Q: A phenylalanine sits on a loop of the target, between a proline and an asparagine. The protein is a GNAT family acetyltransferase from Desulfatibacillum, with this sequence: MDTLLEQSQPVTGRGKGTGLRYIPVPDFSLVPRRLIEQVKPRQCSPDQLYSLGPMICKNPFNLLGVFAPMDQGSPAFGQIKGFLWASINPLDRKIHVHILSVDPEYQGKGIIEEAGNILEKIRARQKLKGVVFKTTRPKAMEKMGFKRSETVLMEA

The starting design is a 75-residue minibinder: SDEEFFREFEEFFEKAAKRLREAGFSEEEIEELRRELREFLKNKIESARILGLPIDVEETFSFIVELLIQKKRNQ

Predicted structure:
């Protein structure tokens, strides 16, 4: 499953993420079900996230937020258009992105770049080593400037 | 200080409660939200030094309140 950048395409000639603000939230209750359901592969049940969310989100290393237009006058004011769930792993000192999910109408409109900027700000302030994510599109990610990890996840 | 963040939150929430009532939230719902958001602030304070995230109480919570109001209106 590749949820971080699979949904991103830059919007040439248009404002990227125009009017969308990243808003940290206390749990998954504000995350629309449709944004969880569209995550591929579908290993993640909305009901499981809603039920386990309070436990997940009381961890201070948890990073959960939503993207919504918050400019007054926007026709979609306050409507959540994406979410980012990540966590800091204190052992490898990296931010691990679990889900980045974006409404189709906002794909390619700069949410991926904004999510990256937010994660880089956190990384730098906490002096962490990097931001990591899983992808089924490694060649596309390399073209965008990401590199493959020197270590691999081993499963028992 | 931590106590100053909580005082700032209570001052913020007093104003937010008026807006929540106008949007149709019951007093019970508002009190539950107050407890939930206060717990969220406690978490943010605990994580601020570790995660390097700034805390702007009014900015952080004003957007959450707006999201809750919009969710209520769309029901």
């Amino acid at each position: 499953m590749d949820t971080l950048l699979e949904q991103s395409q830059p919007v040439t000639g248009r404002g990227k993420g125009t009017g969308l603000r990243y808003i940290p939230v206390p749990d998954f209750s504000l995350v629309p079900r449709r944004l969880i359901e569209q995550v591929k592969p579908r290993q993640c049940s909305p009901d499981q996230l809603y039920s386990l969310g309070p436990m997940i989100c009381k961890n201070p290393f948890n990073l959960l937020g939503v993207f919504a237009p918050m400019d007054q006058g926007s026709p979609a004011f306050g409507q959540i258009k994406g979410f980012l769930w990540a966590s800091i792993n204190p052992l490898d000192r990296k931010i691990h992105v679990h889900i980045l999910s974006v409404d189709p109408e906002y794909q390619g409109k700069g949410i991926i770049e904004e999510a990256g900027n937010i994660l880089e700000k956190i990384r730098a302030r906490q002096k962490l080593k990097g931001v990591v994510f899983k992808t089924t599109r490694p060649k596309a990610m390399e073209k965008m400037g990401f590199k493959r990890s020197e270590t691999v996840l081993m499963e028992a | 200080s931590d106590e100053e963040f909580f005082r700032e939150f209570e001052e913020f929430f007093e104003k937010a409660a008026k807006r929540l009532r106008e949007a149709g939230f019951s007093e019970e719902e508002i009190e539950e939200l107050r407890r939930e958001l206060r717990e969220f602030l406690k978490n943010k304070i605990e994580s601020a030094r570790i995660l390097g995230l700034p805390i702007d109480v009014e900015e952080t919570f004003s957007f959450i309140v707006e999201l809750l109001i919009q969710k209520k209106r769309n029901q």

How does it meet that phenylalanine and its surroundings?

A: The binder's second helix lays Ile50 against that residue, target Phe61, and Phe40 against target Pro24, Val25 and Pro26. The following loop passes target Ile122 and Arg125, and the third helix covers target Arg21, Ile23 and Met70. These structures and all the binding effects are computed predictions, not measurements. Each variant carries mutations in the binder and is compared with the baseline, the best design so far.

Q: After p.Gly52Leu, does the binder bind more or less avidly?

A: Apparently neither; predicted binding is about the same. This loop glycine only grazes target Arg125 and Gln126. Leucine rests against Arg125 and forms a backbone hydrogen bond to it, but the added contact brings no clear benefit, so glycine stays.

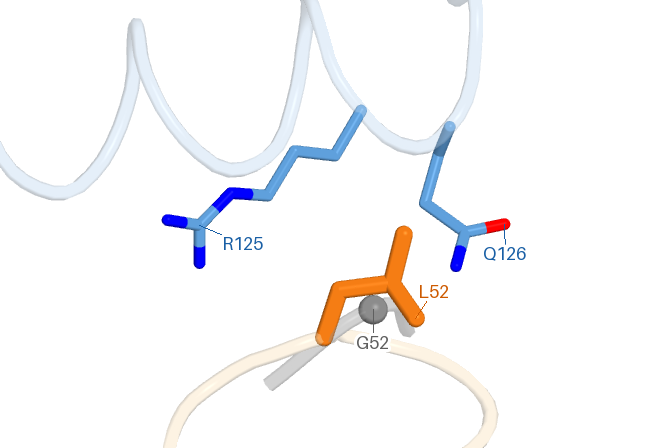
Position 52 in p.Gly52Leu, with the old residue gray, the new one orange, and target Arg125 and Gln126 blue. In every panel, a dashed line is a polar contact in that particular model; some don't hold up in repeat predictions, and the text doesn't count them.

Q: Could p.Leu37Arg boost binding?

A: No, it is predicted to reduce it. Leu37, in the second helix, hardly reaches target Pro26, and the variant cannot be placed reliably on the target. So slight a contact does not explain the loss.

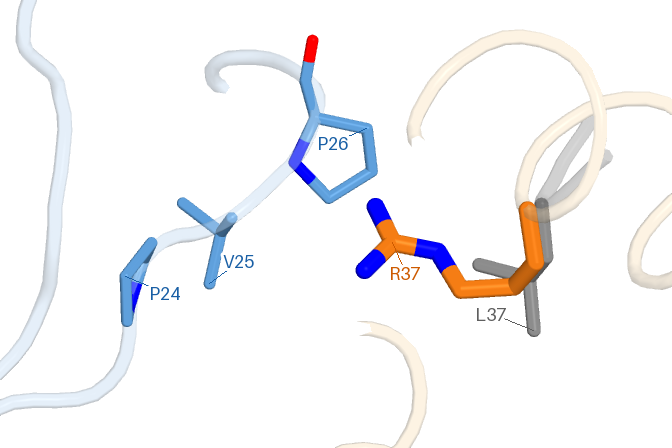
The p.Leu37Arg variant laid onto the earlier pose, beside target Pro24, Val25 and Pro26.

Q: Is p.Leu53Asp tolerated without loss of affinity?

A: No, predicted affinity falls. The loop leucine lies against target Ile122, whereas the variant's placement is uncertain. A carboxylate is probably a poor partner for that hydrocarbon side chain.

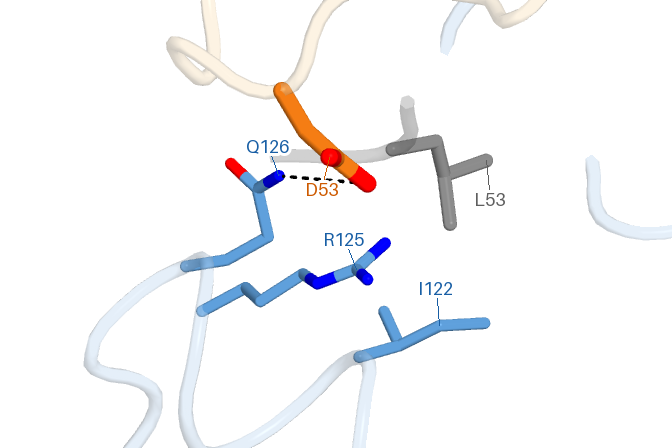
The p.Leu53Asp site with target Ile122, Arg125 and Gln126.

Q: Does the p.Phe40Val variant hold on more tightly?

A: Seemingly not; its modelled grip loosens. The ring covers target Pro24, Val25 and Pro26, and aromatic faces pair well with prolines. Valine gives no dependable model of the complex and may be too short to span that stretch.

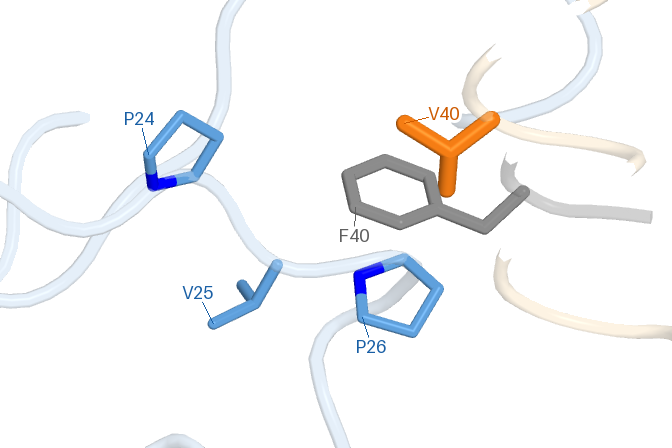
The p.Phe40Val site with target Pro24, Val25 and Pro26.

Q: Is the joint effect of p.Asn43Lys, p.Glu59Tyr and p.Glu66Met positive, negative, or null?

A: Negative, as computed. In the baseline, Asn43 brushes target Cys57 and Lys58, Glu59 forms a salt bridge with target Arg21, and Glu66 leans on target Met70 and Phe77. The new contacts are uncertain. Tyrosine cannot keep the salt bridge, but no single mutation can be blamed.

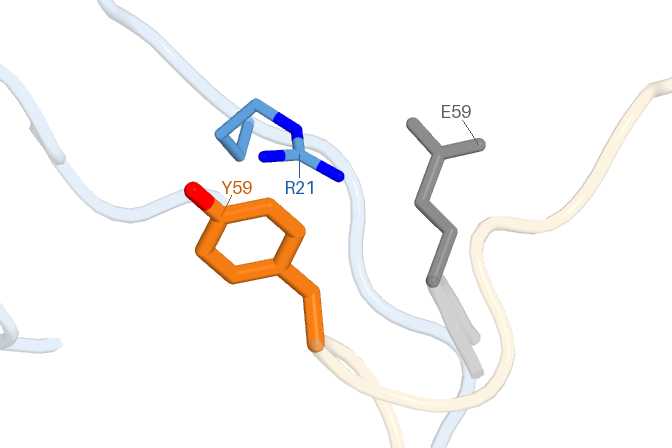
The p.Glu59Tyr mutation beside target Arg21.

Q: With p.Glu59Ala alone, is binding more or less avid?

A: Less avid, the prediction suggests. Alanine removes the third-helix carboxylate that pairs with target Arg21, and no reliable arrangement emerges. This points more directly to the value of that charge pair.

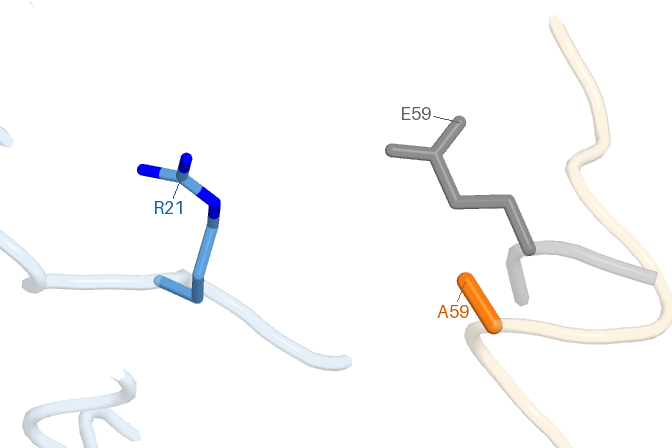
The p.Glu59Ala mutation beside target Arg21.

Q: Could p.Phe40Leu strengthen binding?

A: No, weaker binding is expected. The variant has no trustworthy fit to compare with the ring's contact along target Pro24 to Pro26. Since leucine and valine both fall short, hydrophobicity alone seems insufficient here.

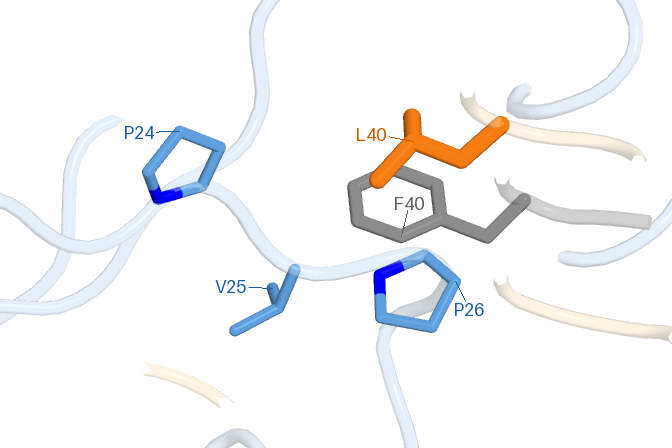
The p.Phe40Leu site with target Pro24, Val25 and Pro26.

Q: Are p.Asn43Gln, p.Ser47Lys and p.Leu51Phe tolerated together?

A: Yes, and predicted affinity even improves, so all three second-helix mutations enter the baseline. Gln43, like asparagine, only skims target Cys57 and Lys58. Lys47 keeps serine's contact with target Pro60, lies along Asn62, and hydrogen bonds to the backbone of Cys57 and Asn62. Phe51 gives up leucine's contacts with target Gln126, keeps Ile88, and adds Phe61, Asn62, Leu63 and Ile122. A long hydrogen-bond donor and a ring in a largely nonpolar pocket could both help, though this variant cannot separate them.

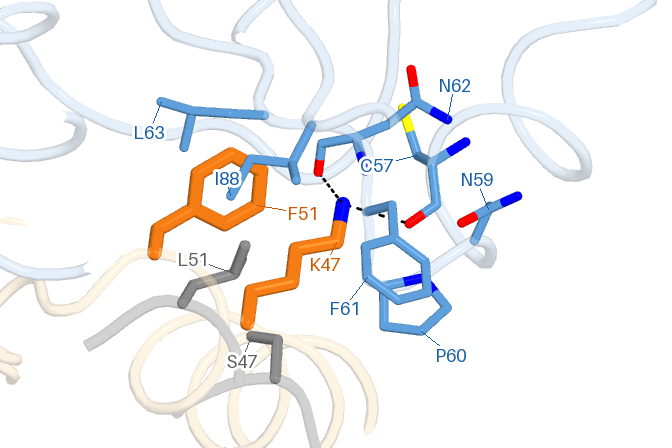
The p.Leu51Phe and p.Ser47Lys mutations among target Cys57, Asn59, Pro60, Phe61, Asn62, Leu63 and Ile88.

Q: Does p.Asp56Pro make that baseline hold on more tightly?

A: Seemingly not; the predicted grip loosens greatly. Neither residue at this loop position keeps steady contact with the target, so contacts do not explain it. Proline may constrain the turn into the third helix unfavorably.

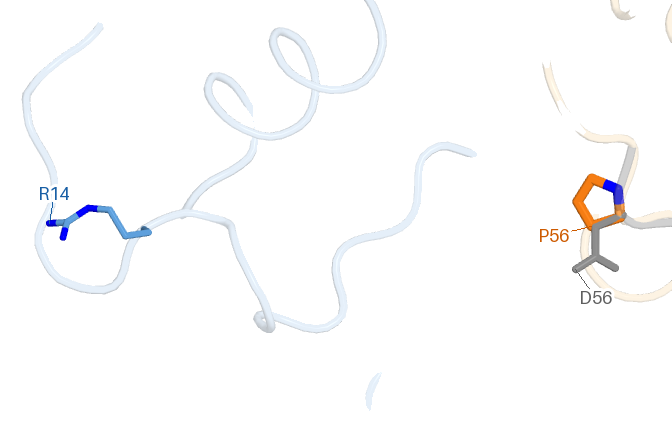
The p.Asp56Pro site with target Arg14.

Q: Is the effect of p.Leu67Arg positive, negative, or null?

A: Roughly null, as modelled, so leucine stays. From the third helix, leucine touches target Ile80, while arginine lies against target Leu30 and hydrogen bonds to the backbone of Gly78. The exchange may simply balance out.

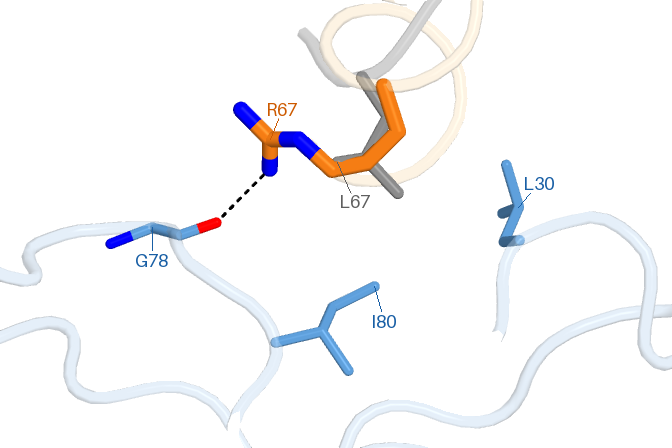
The p.Leu67Arg site with target Leu30, Gly78 and Ile80.

Q: After p.Glu58Trp, does the binder bind more or less avidly?

A: Far less avidly, by prediction. Glu58, in the third helix, has no lasting target contact, and the variant's position on the target is unresolved. The contacts leave this loss unexplained.

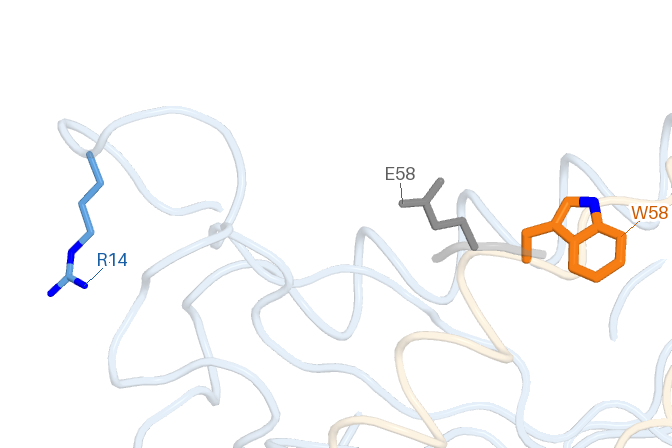
The p.Glu58Trp site with target Arg14.

Q: Could p.Phe63Ser boost binding?

A: No, computed binding stays about level, and phenylalanine is kept. This third-helix ring nestles among target Ile23, Val66, Ala68, Met70, Gly78 and Ile80. Serine retains Ile23 and hydrogen bonds to target Arg21 as the binder shifts. The new bond and placement may offset the lost packing.

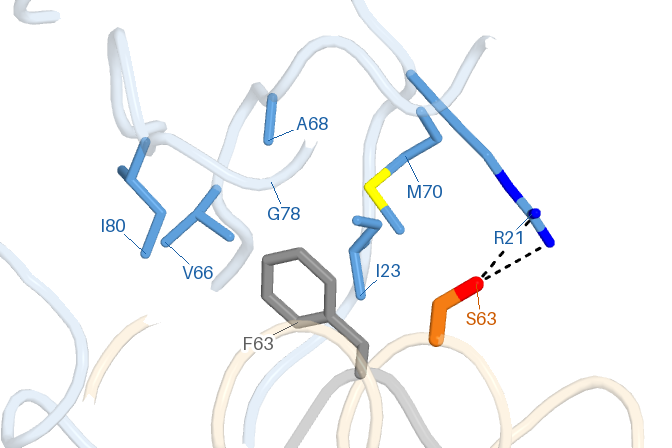
The p.Phe63Ser site with target Arg21, Ile23, Val66, Ala68, Met70, Gly78 and Ile80.

Q: Is p.Glu59Ile tolerated without loss of affinity?

A: No, affinity is predicted to drop. Isoleucine still touches target Arg21 but cannot form a salt bridge. Together with the alanine result, this suggests that the charge matters more than contact alone.

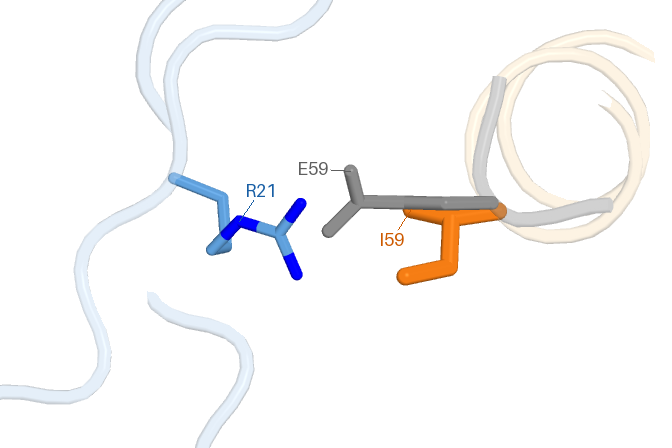
The p.Glu59Ile mutation beside target Arg21.

Q: Does the p.Lys47Leu variant grip more tightly?

A: Seemingly not; its modelled hold weakens. Leucine meets target Phe61 but cannot donate lysine's hydrogen bonds to the backbone of target Cys57 and Asn62. The binder shifts, and its Phe51 loses target Asn62 and Leu63, so lysine probably helps seat the helix.

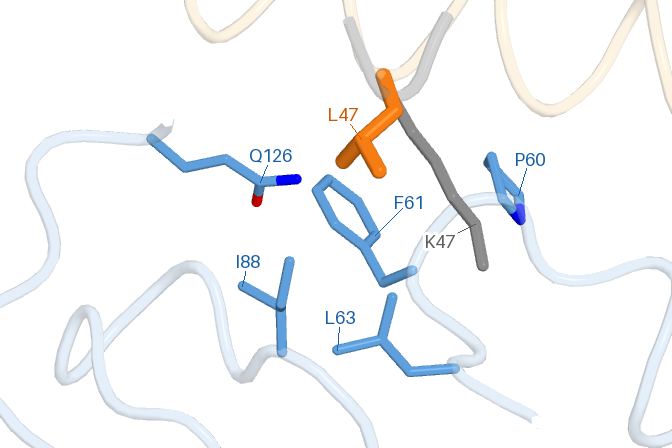
The p.Lys47Leu site, with the old binder laid onto the new pose, near target Pro60, Phe61, Leu63, Ile88 and Gln126.

Q: Is the effect of p.Pro54Glu positive, negative, or null?

A: Strongly positive in the prediction, and Glu54 joins the baseline. The loop proline scarcely reaches target Arg125, whereas glutamate forms salt bridges with target Lys121 and Arg125. An acid appears to suit this positively charged face of the target helix.

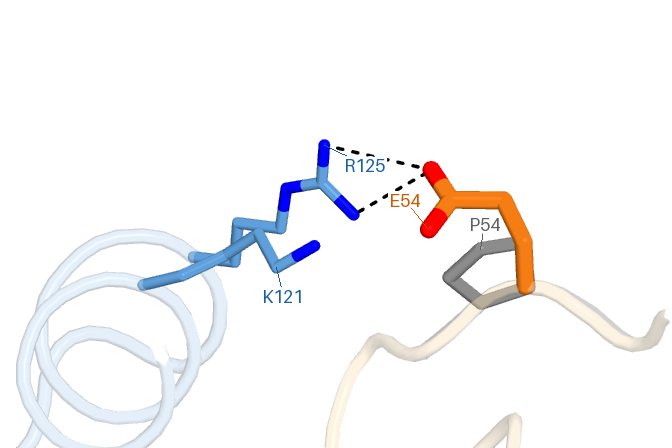
The p.Pro54Glu site with target Lys121 and Arg125.

Q: After p.Phe63Val, is binding more or less avid?

A: Much less avid, as computed. The ring that spreads over target Ile23, Met70 and their neighbors is gone, and no convincing placement remains. Size alone cannot explain this, because serine is tolerated on the earlier baseline. Valine perhaps loses the packing without offering serine's hydrogen bond.

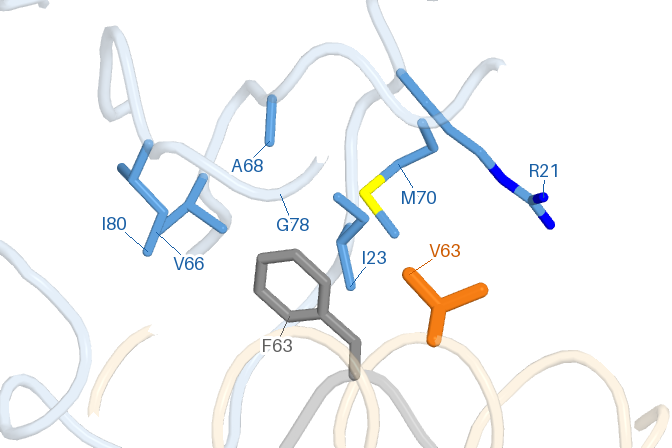
The p.Phe63Val site with target Arg21, Ile23, Val66, Ala68, Met70, Gly78 and Ile80.

Q: Could p.Phe51Leu, p.Glu54Lys and p.Leu68Phe together boost binding?

A: No, they are expected to reduce it. The binder shifts, and Leu51 trades the ring's pocket for target Gln126. Lys54 loses the salt bridges to target Lys121 and Arg125 and only grazes target Met1 and Asp2. In the third helix, Phe68 reaches target Leu30, where leucine has no steady contact. Charge reversal and the vacated pocket are plausible causes, but neither is isolated.

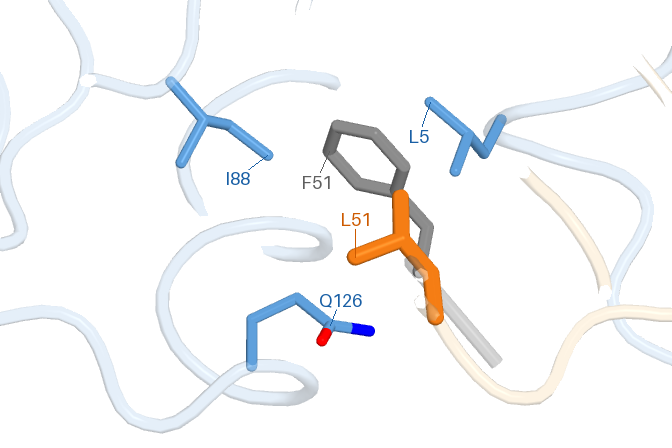
The p.Phe51Leu site, with the old binder laid onto the new pose, near target Leu5, Ile88 and Gln126.

Q: Is p.Lys44Leu tolerated without loss of affinity?

A: Yes, and predicted affinity improves greatly, making this the baseline. Lysine, in the second helix, only brushes target Pro24, while leucine settles against it, probably a better match for the nonpolar ring. Binder Lys47 gains a hydrogen bond to the backbone of target Asn59, and binder Phe51 reaches target Ser87, although binder Glu54 loses its bridge to target Lys121.

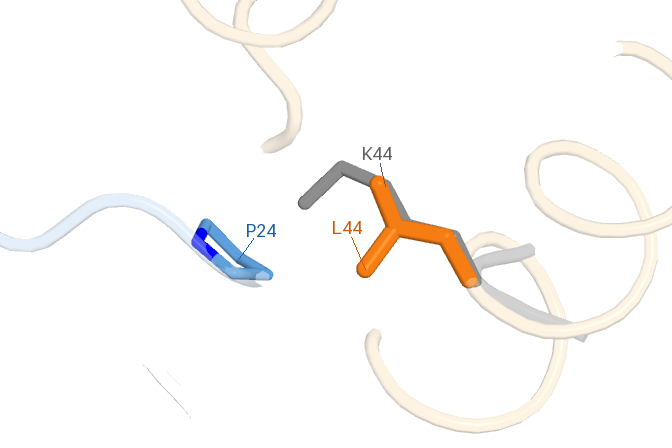
The p.Lys44Leu mutation beside target Pro24.

Q: Which design is best overall?

A: The one carrying p.Asn43Gln, p.Lys44Leu, p.Ser47Lys, p.Leu51Phe and p.Pro54Glu. Its interface is modelled with confidence, and it is predicted to bind far better than the start. Its sequence is: SDEEFFREFEEFFEKAAKRLREAGFSEEEIEELRRELREFLKQLIEKARIFGLEIDVEETFSFIVELLIQKKRNQ

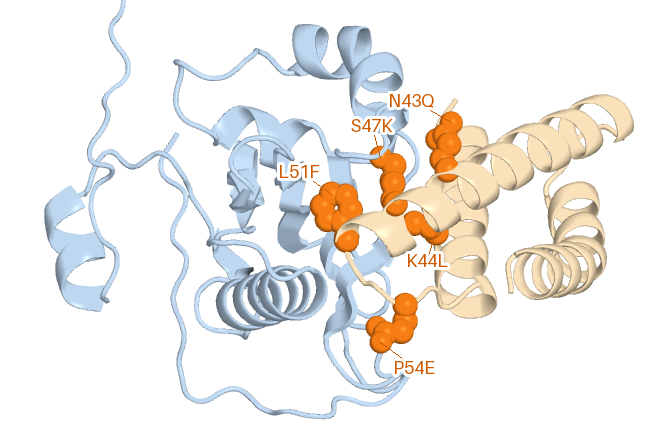
The whole final complex, with the target pale blue, the binder pale orange, and side chains that differ from the start as orange spheres.

Q: What does this target want from a binder?

A: The predictions favor nonpolar cover for the target's Pro24 to Pro26 stretch, with an aromatic ring at binder position 40 and leucine at 44. They favor acids at binder positions 54 and 59, facing target Arg125 and Arg21. They also favor lysine at 47, bonding to the target backbone around Pro60, alongside phenylalanine at 51 in the pocket by target Phe61 and Ile88, though that ring's own contribution is never isolated.

Phenylalanine at binder position 63 covers the patch around target Ile23, where serine is tolerated but valine is not. Leucine at 52 and arginine at 67 bring no predicted gain. The predictions argue against smaller aliphatic residues at 40, leucine at 47, aspartate in place of the nonpolar Leu53, and removing the charge at 59. They also disfavor arginine at 37, proline at 56 and tryptophan at 58, even though those binder positions have little or no contact with the target.